Edits to a minibinder against a Catenuloplanes anti-anti-sigma factor

Target sequence: MEIEIRDRFDQHTIAGVADVLDGAQAIRPHRLVLDLAGCTTIDASAVDLLLATHRRVWHDGGRLILRRPSCRVHRLLALAHIADVIEVELAAEPAVAVSGRAGPDGETQ

Starting binder sequence: SNNASFASFDALRERESKVVRKLIEELRKLLREARKKGLSHEKMYQIYSVMFDFLRALLHGEDVEEVEKVARKAVKEIKKILKED

Modelled complex:
């Protein structure tokens, strides 16, 4: 199951995001993916919700995965040490975004 | 950026004393060890639960001494779980 989080993921949007995540968790997915590509920021309430979601999903036998955080969001996740406990999949750069010469040195992990 | 987000992460950094930062590095080593051993899903749940309690204390804790106490407890408990493997 994949959920997109767009715009703010913070105290101003937390109730709506929590409702969506509660619905997703209720089906006990083996794999719950939060796509953060459109997410502009997170705060402490987002961190709390991520930790609670991870605990519940893992308890039910599944995995929570955070996918494609922006550079800013990835840094905020690191400050809260979230990457130490929740799997983060960074955006893969296209291998040939520019005619075949886009070598490994032009790509990020 | 919003002010609540910024204030919350600033407070988190203030609770990361030199001692707490060393304990975080030890917790990271223990997590790497657990993942390398390929512990069962249930064992990893126990380890993550200990980590969640610590990370929430770091995020919301009242002072450095309380956070340090919770960090030491987390190290001790995760070491115990790893020994039982």
């Amino acid at each position: 199951m994949e959920i997109e989080i767009r715009d703010r993921f913070d105290q101003h949007t937390i109730a709506g995001v929590a409702d969506v995540l509660d619905g997703a968790q209720a089906i006990r997915p083996h794999r719950l993916v939060l796509d953060l590509a459109g997410c502009t920021t997170i705060d402490a309430s987002a961190v709390d919700l991520l930790l609670a979601t991870h605990r519940r999903v893992w308890h039910d036998g599944g995995r929570l995965i955070l996918r494609r955080p922006s550079c800013r969001v990835h840094r905020l996740l690191a400050l809260a040490h979230i990457a130490d406990v929740i799997e983060v999949e960074l955006a893969a750069e296209p291998a040939v975004a520019v005619s075949g010469r886009a070598g490994p040195d032009g790509e990020t992990q | 950026s919003n002010n609540a987000s910024f204030a919350s992460f600033d407070a988190l950094r203030e609770r990361e004393s030199k001692v707490v930062r060393k304990l975080i590095e030890e917790l990271r080593k223990l997590l790497r060890e657990a993942r390398k051993k390929g512990l069962s899903h249930e064992k990893m749940y126990q380890i993550y639960s200990v980590m969640f309690d610590f990370l929430r204390a770091l995020l919301h804790g009242e002072d450095v001494e309380e956070v340090e106490k919770v960090a030491r407890k987390a190290v001790k408990e995760i070491k115990k779980i790893l020994k039982e493997d």

The site was a largely helical face of the target. It included nonpolar residues (V47, L51, W58, L76, L79, V85), charged ones (D48, R55, D84) and the loop residue H81. The binder met it with three helices, chiefly helix 3. Binding was never measured, and every structure and outcome here came from a computational prediction. Each design was compared with the parent sequence, the best one up to that point. Edits always refer to binder residues.

Design 1 combined S8->G in helix 1 with L59->R in helix 3 and came out behind in the prediction. Position 8 had no steady target contact in either form. The leucine had rested on target A44 and V47, whereas the arginine kept V47 and formed a salt bridge with target D48, against which binder H60 no longer packed. The charge may have suited this nonpolar spot poorly, but glycine can also destabilize a helix. The starting sequence remained the parent.

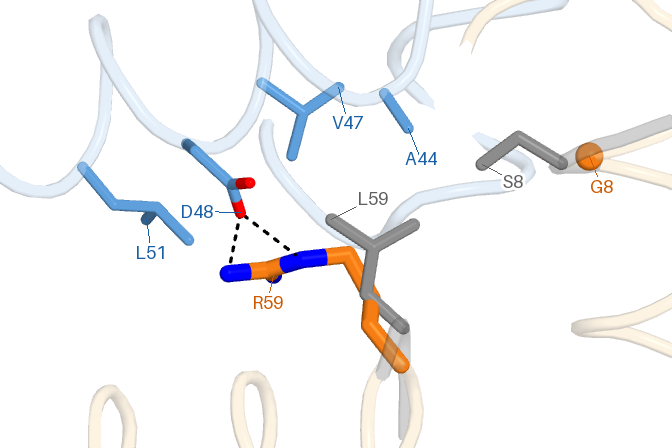
L59->R from the design that also carried S8->G, near target A44, V47, D48 and L51, with the old side chain gray, the new one orange and target residues blue. Dashes in these pictures mark polar contacts in a single prediction; the text goes by what most predictions agree on, which may be fewer bonds.

With L55->Y in helix 3, design 2 had a much weaker modelled interaction. The leucine had nestled against target L51, H81 and V85. Tyrosine kept these neighbors, reached target I82 and hydrogen-bonded to the H81 backbone, while binder L59 lost target A44. Despite its added contacts, the larger, more polar ring probably fitted this space badly. It was dropped.

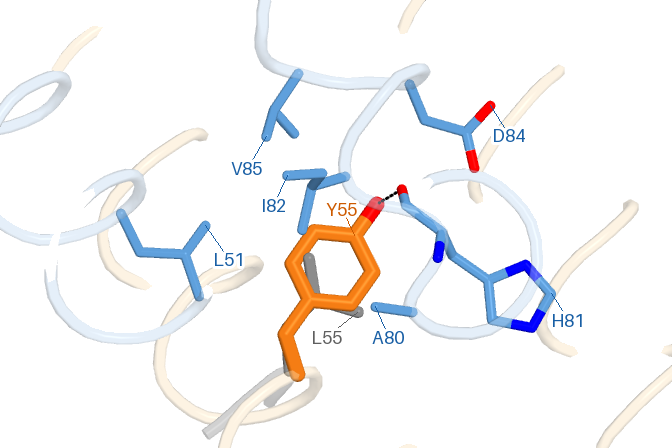
L55->Y among target L51, A80, H81, I82, D84 and V85.

Design 3, S49->A in helix 3, fell behind in the prediction. The backbone of S49 had hydrogen-bonded to target R55, which the alanine only grazed, and binder Y45 gained a hydrogen bond to R55 instead. Since alanine has the same backbone, the loss may have reflected a local shift. Serine was retained.

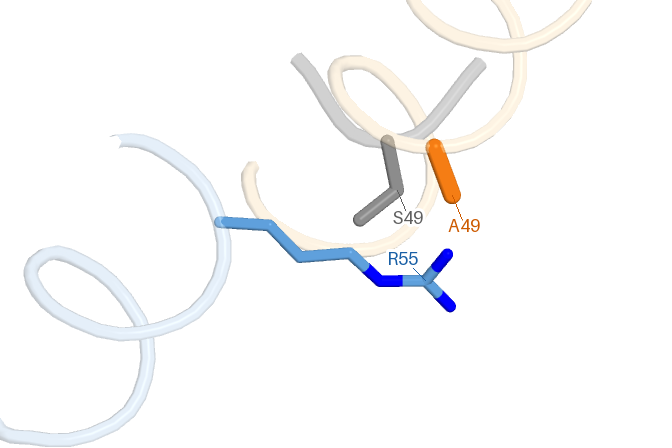
S49->A beside target R55.

Pairing L31->I in helix 2 with S49->Y in design 4 made the modelled interaction far weaker. L31 had leaned on target D84, but isoleucine merely brushed D84 and V85. The tyrosine lay against target R55 without the earlier hydrogen bond. Both replacements of S49 thus lost that bond, although the isoleucine could have shared the cost. Neither edit was kept.

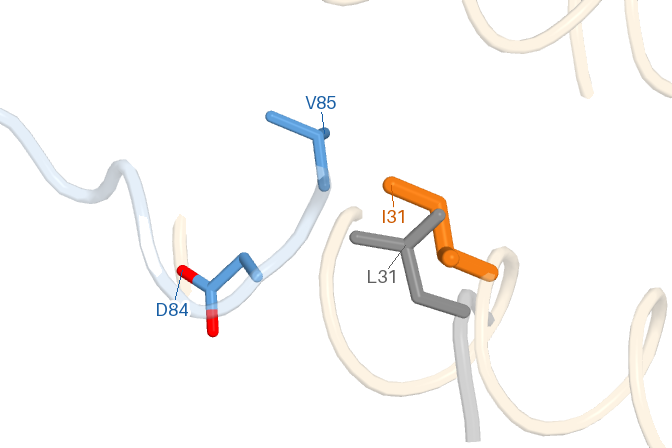
L31->I near target D84 and V85.

R13->P in helix 1 left design 5 about level with the parent sequence in the prediction. The arginine had lain along target L79, and proline made no steady contact. That packing appeared dispensable, but the edit was not adopted.

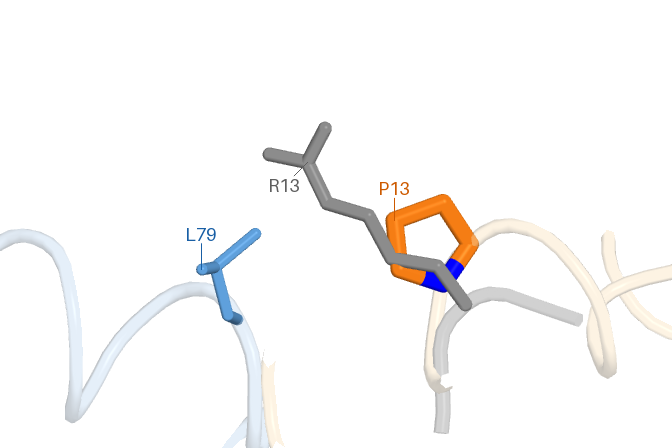
R13->P near target L79.

Design 6 carried Y48->N and L59->E, both in helix 3, and came out far behind in the prediction. The binder could no longer be placed with confidence, so the new contacts were unknown. Y48 had covered target H54, W58 and V85, and L59 had covered target A44 and V47. Making both patches polar plausibly removed too much hydrophobic packing, and the pair was discarded.

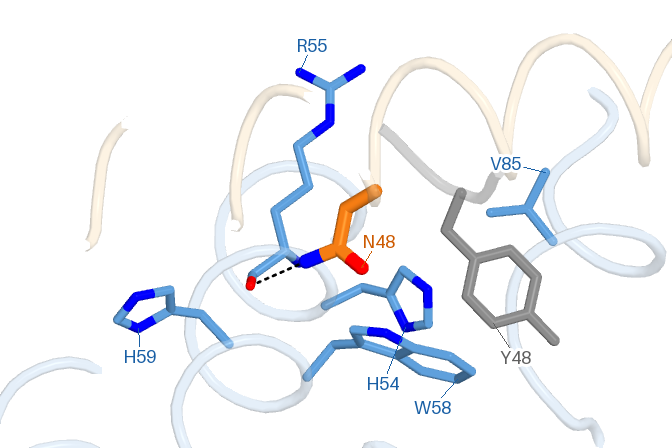
Y48->N with target H54, R55, W58, H59 and V85.

In design 7, H41->R in helix 3 strengthened the modelled interaction. Like histidine, arginine packed against target W58 and G61 and kept the backbone-involving hydrogen bonds with W58. It gave up a bond to the W58 side chain but gained one to the backbone of target G62. A long, flexible hydrogen-bond donor probably suited the carbonyls where this target helix runs into a loop. This design became the parent sequence.

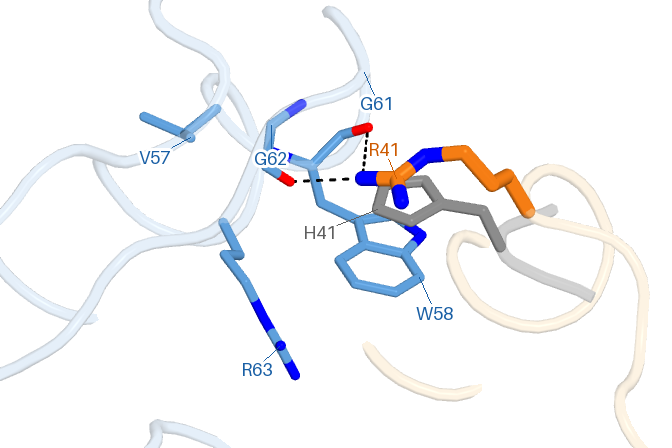
H41->R near target V57, W58, G61, G62 and R63.

Design 8 introduced N3->F in the N-terminal loop, with little change in the prediction. Asparagine had only skimmed target R72, and phenylalanine found no lasting partner. The parent sequence stood.

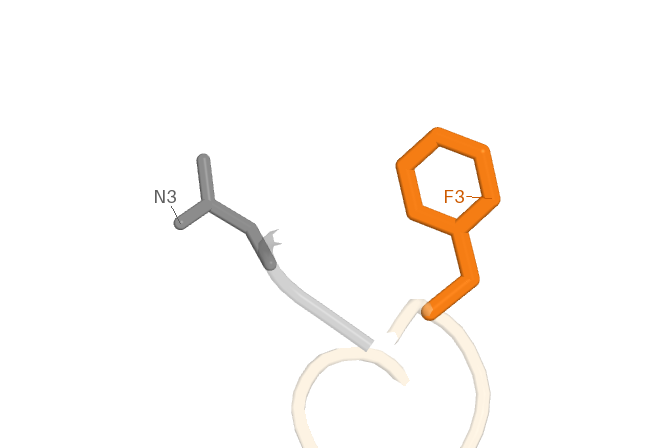
N3->F, with the old binder overlaid on the new pose and no target residue near enough to draw.

D10->E in helix 1 and F52->S in helix 3 together put design 9 ahead in the prediction. D10 had made no steady contact, while the longer glutamate just reached target R75 and L79. F52 had packed against target L51, H54, R55 and V85, and serine kept only L51 and R55. Relief of crowding or attraction to R75 might have helped, but the contacts gave no clear explanation and neither edit was tested alone. Both entered the parent sequence.

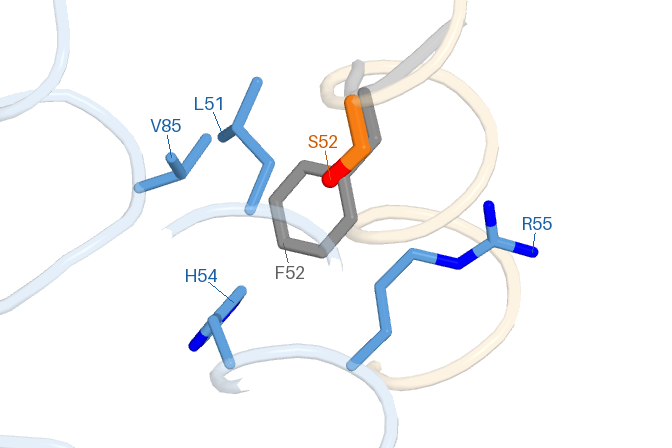
F52->S beside target L51, H54, R55 and V85.

The modelled interaction was about the same in design 10, with R28->Q in helix 2. Arginine had formed a salt bridge with target D84 and a hydrogen bond to target H81. Glutamine lost both but hydrogen-bonded to D84 and still packed against it, suggesting that a neutral donor sufficed. R28 stayed.

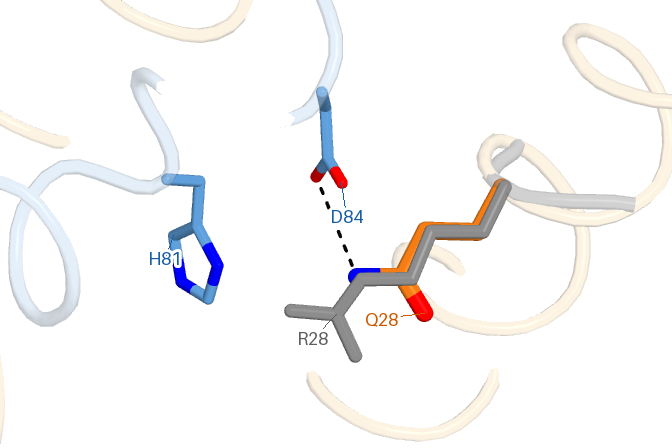
R28->Q with target H81 and D84.

Design 11, L58->R in helix 3, came out roughly even in the prediction. Leucine had made glancing contact with target H81, whereas arginine hydrogen-bonded to the backbone of target L79. Binder S5, F6 and R35 gained contacts, but binder E16 and R28 lost their bonds to H81, and binder L31 left target D84. These changes may have offset one another, and the edit was set aside.

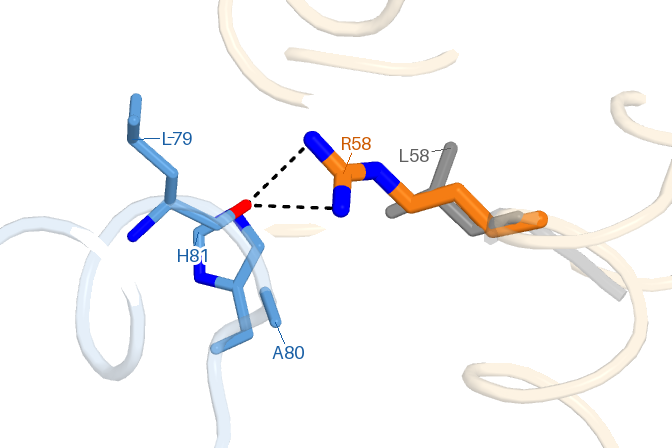
L58->R near target L79, A80 and H81.

Design 12 joined the loop edit E16->D to L55->Y, and the modelled interaction weakened. The shorter aspartate lost the hydrogen bond to target H81. Tyrosine stayed against H81 but left target L51 and V85 for target D84, to which it hydrogen-bonded. Binder S5 gained a contact, while binder L31 and S52 each lost some packing. Given design 2, tyrosine was the likelier cause, though the aspartate may have contributed. Neither was carried forward.

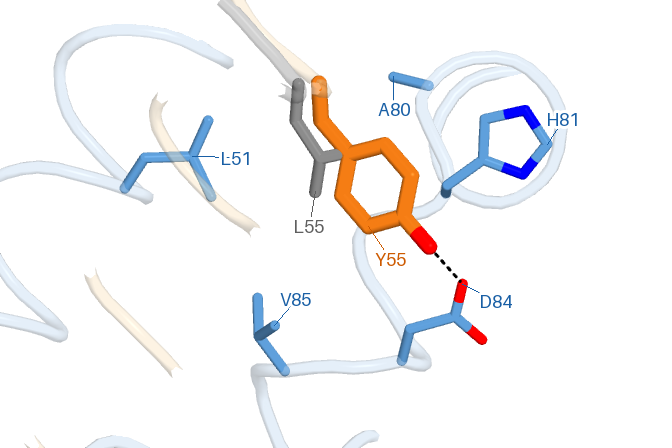
L55->Y with target L51, A80, H81, D84 and V85.

Design 13 repeated N3->F on the current parent sequence and came out level with it in the prediction. Neither residue held a steady target contact, and asparagine remained.

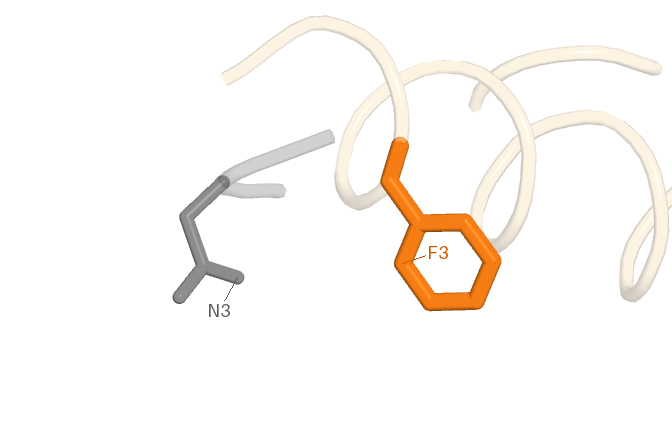
N3->F after overlaying the old binder on the new pose, with no target residue within drawing range.

R41->F put design 14 behind in the prediction. Phenylalanine packed against target W58, H59 and G61, but the hydrogen bonds with target W58 and G62 disappeared. Histidine and arginine had both offered polar groups here, and packing alone seemed a poor substitute. Arginine was kept.

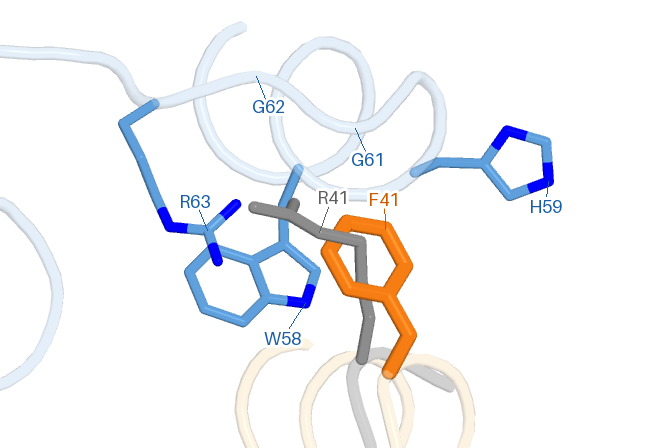
R41->F near target W58, H59, G61, G62 and R63.

In design 15, Y45->L and Y48->E in helix 3 greatly weakened the modelled interaction. Leucine kept the contacts of Y45 with target W58 and H59 but lost target R55. Glutamate hydrogen-bonded to target H54 in place of the ring's packing on H54, W58 and V85. Binder L31, R41 and S52 also lost contacts. As in design 6, removing Y48 accompanied a large loss, though it was never edited alone. Both tyrosines were retained.

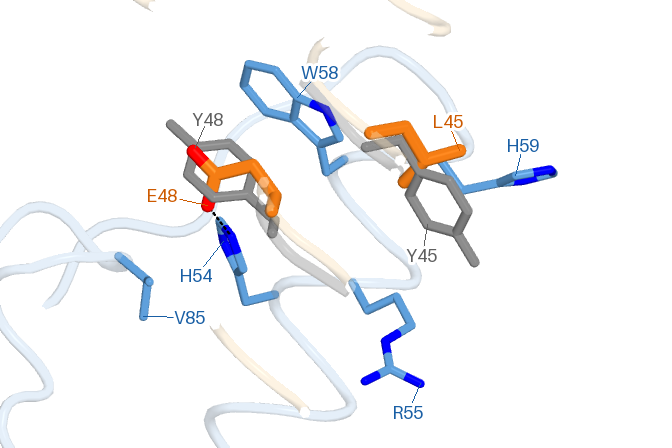
Y45->L and Y48->E with target H54, R55, W58, H59 and V85.

F6->E in helix 1 made little difference to the prediction for design 16. Phenylalanine had rested on target R72 and L76. Glutamate kept L76 and formed salt bridges with target R72 and R75, perhaps just compensating for the lost ring. The parent sequence was unchanged.

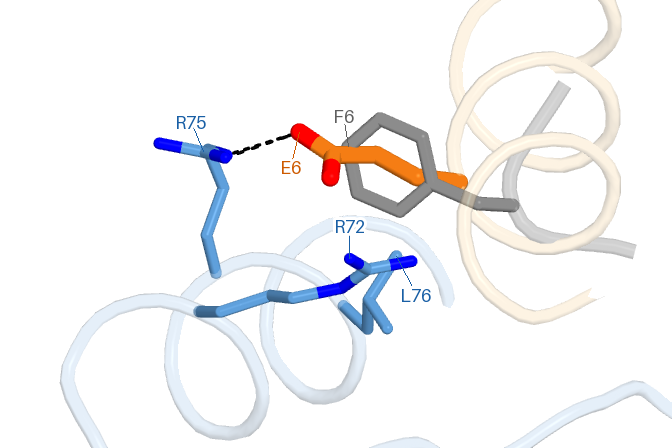
F6->E beside target R72, R75 and L76.

Design 17, L59->V, left the modelled interaction about as strong as before. Valine preserved the packing on target A44 and V47 and added target A80, while binder S52 lost target L51 and binder D53 lost its salt bridge with target R55. A smaller nonpolar residue seemed tolerable but was not adopted.

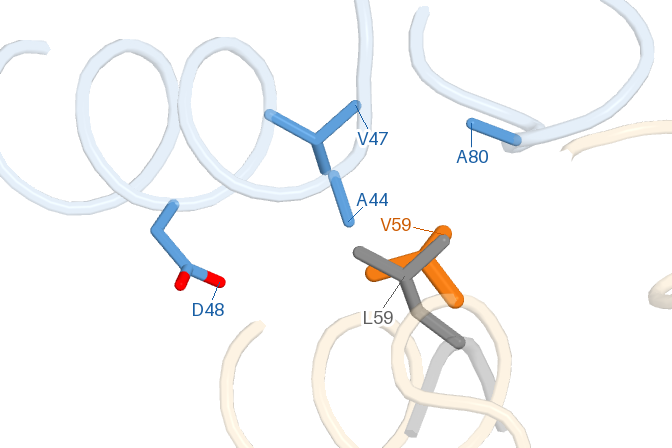
L59->V near target A44, V47, D48 and A80.

The best overall was design 9, carrying D10->E, H41->R and F52->S. It came out ahead of the start in the prediction, with a confidently modelled interface.

Final binder sequence: SNNASFASFEALRERESKVVRKLIEELRKLLREARKKGLSREKMYQIYSVMSDFLRALLHGEDVEEVEKVARKAVKEIKKILKED

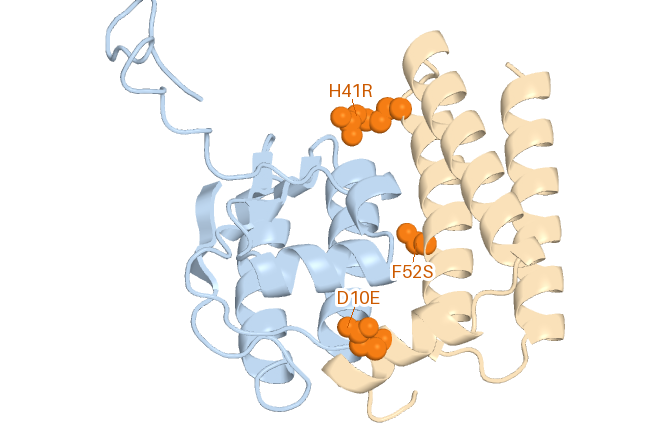
The whole final complex, with the target pale blue, the binder pale orange and side chains that differ from the start as orange spheres.

The predictions favored an interface carried by binder helix 3. They preferred arginine at 41, donating hydrogen bonds to the backbone of target W58 and G62, serine at 49 beside target R55, and leucine at 55 against target L51, H81 and V85. Evidence from paired edits also favored tyrosines at 45 and 48 around target W58, serine at 52 together with glutamate at 10, and an aliphatic residue at 59 over target A44 and V47, where leucine and valine performed alike. Binder F9 on target V47 and L76, and R56 and H60 on target D48, were part of the interface but went untested. Positions 3, 6, 13, 28 and 58 tolerated the replacements tried. The predictions argued against tyrosine at 55, phenylalanine at 41, replacing S49 and, less certainly, polar or charged residues at 48 and 59. New hydrogen bonds or salt bridges did not by themselves ensure stronger predicted binding.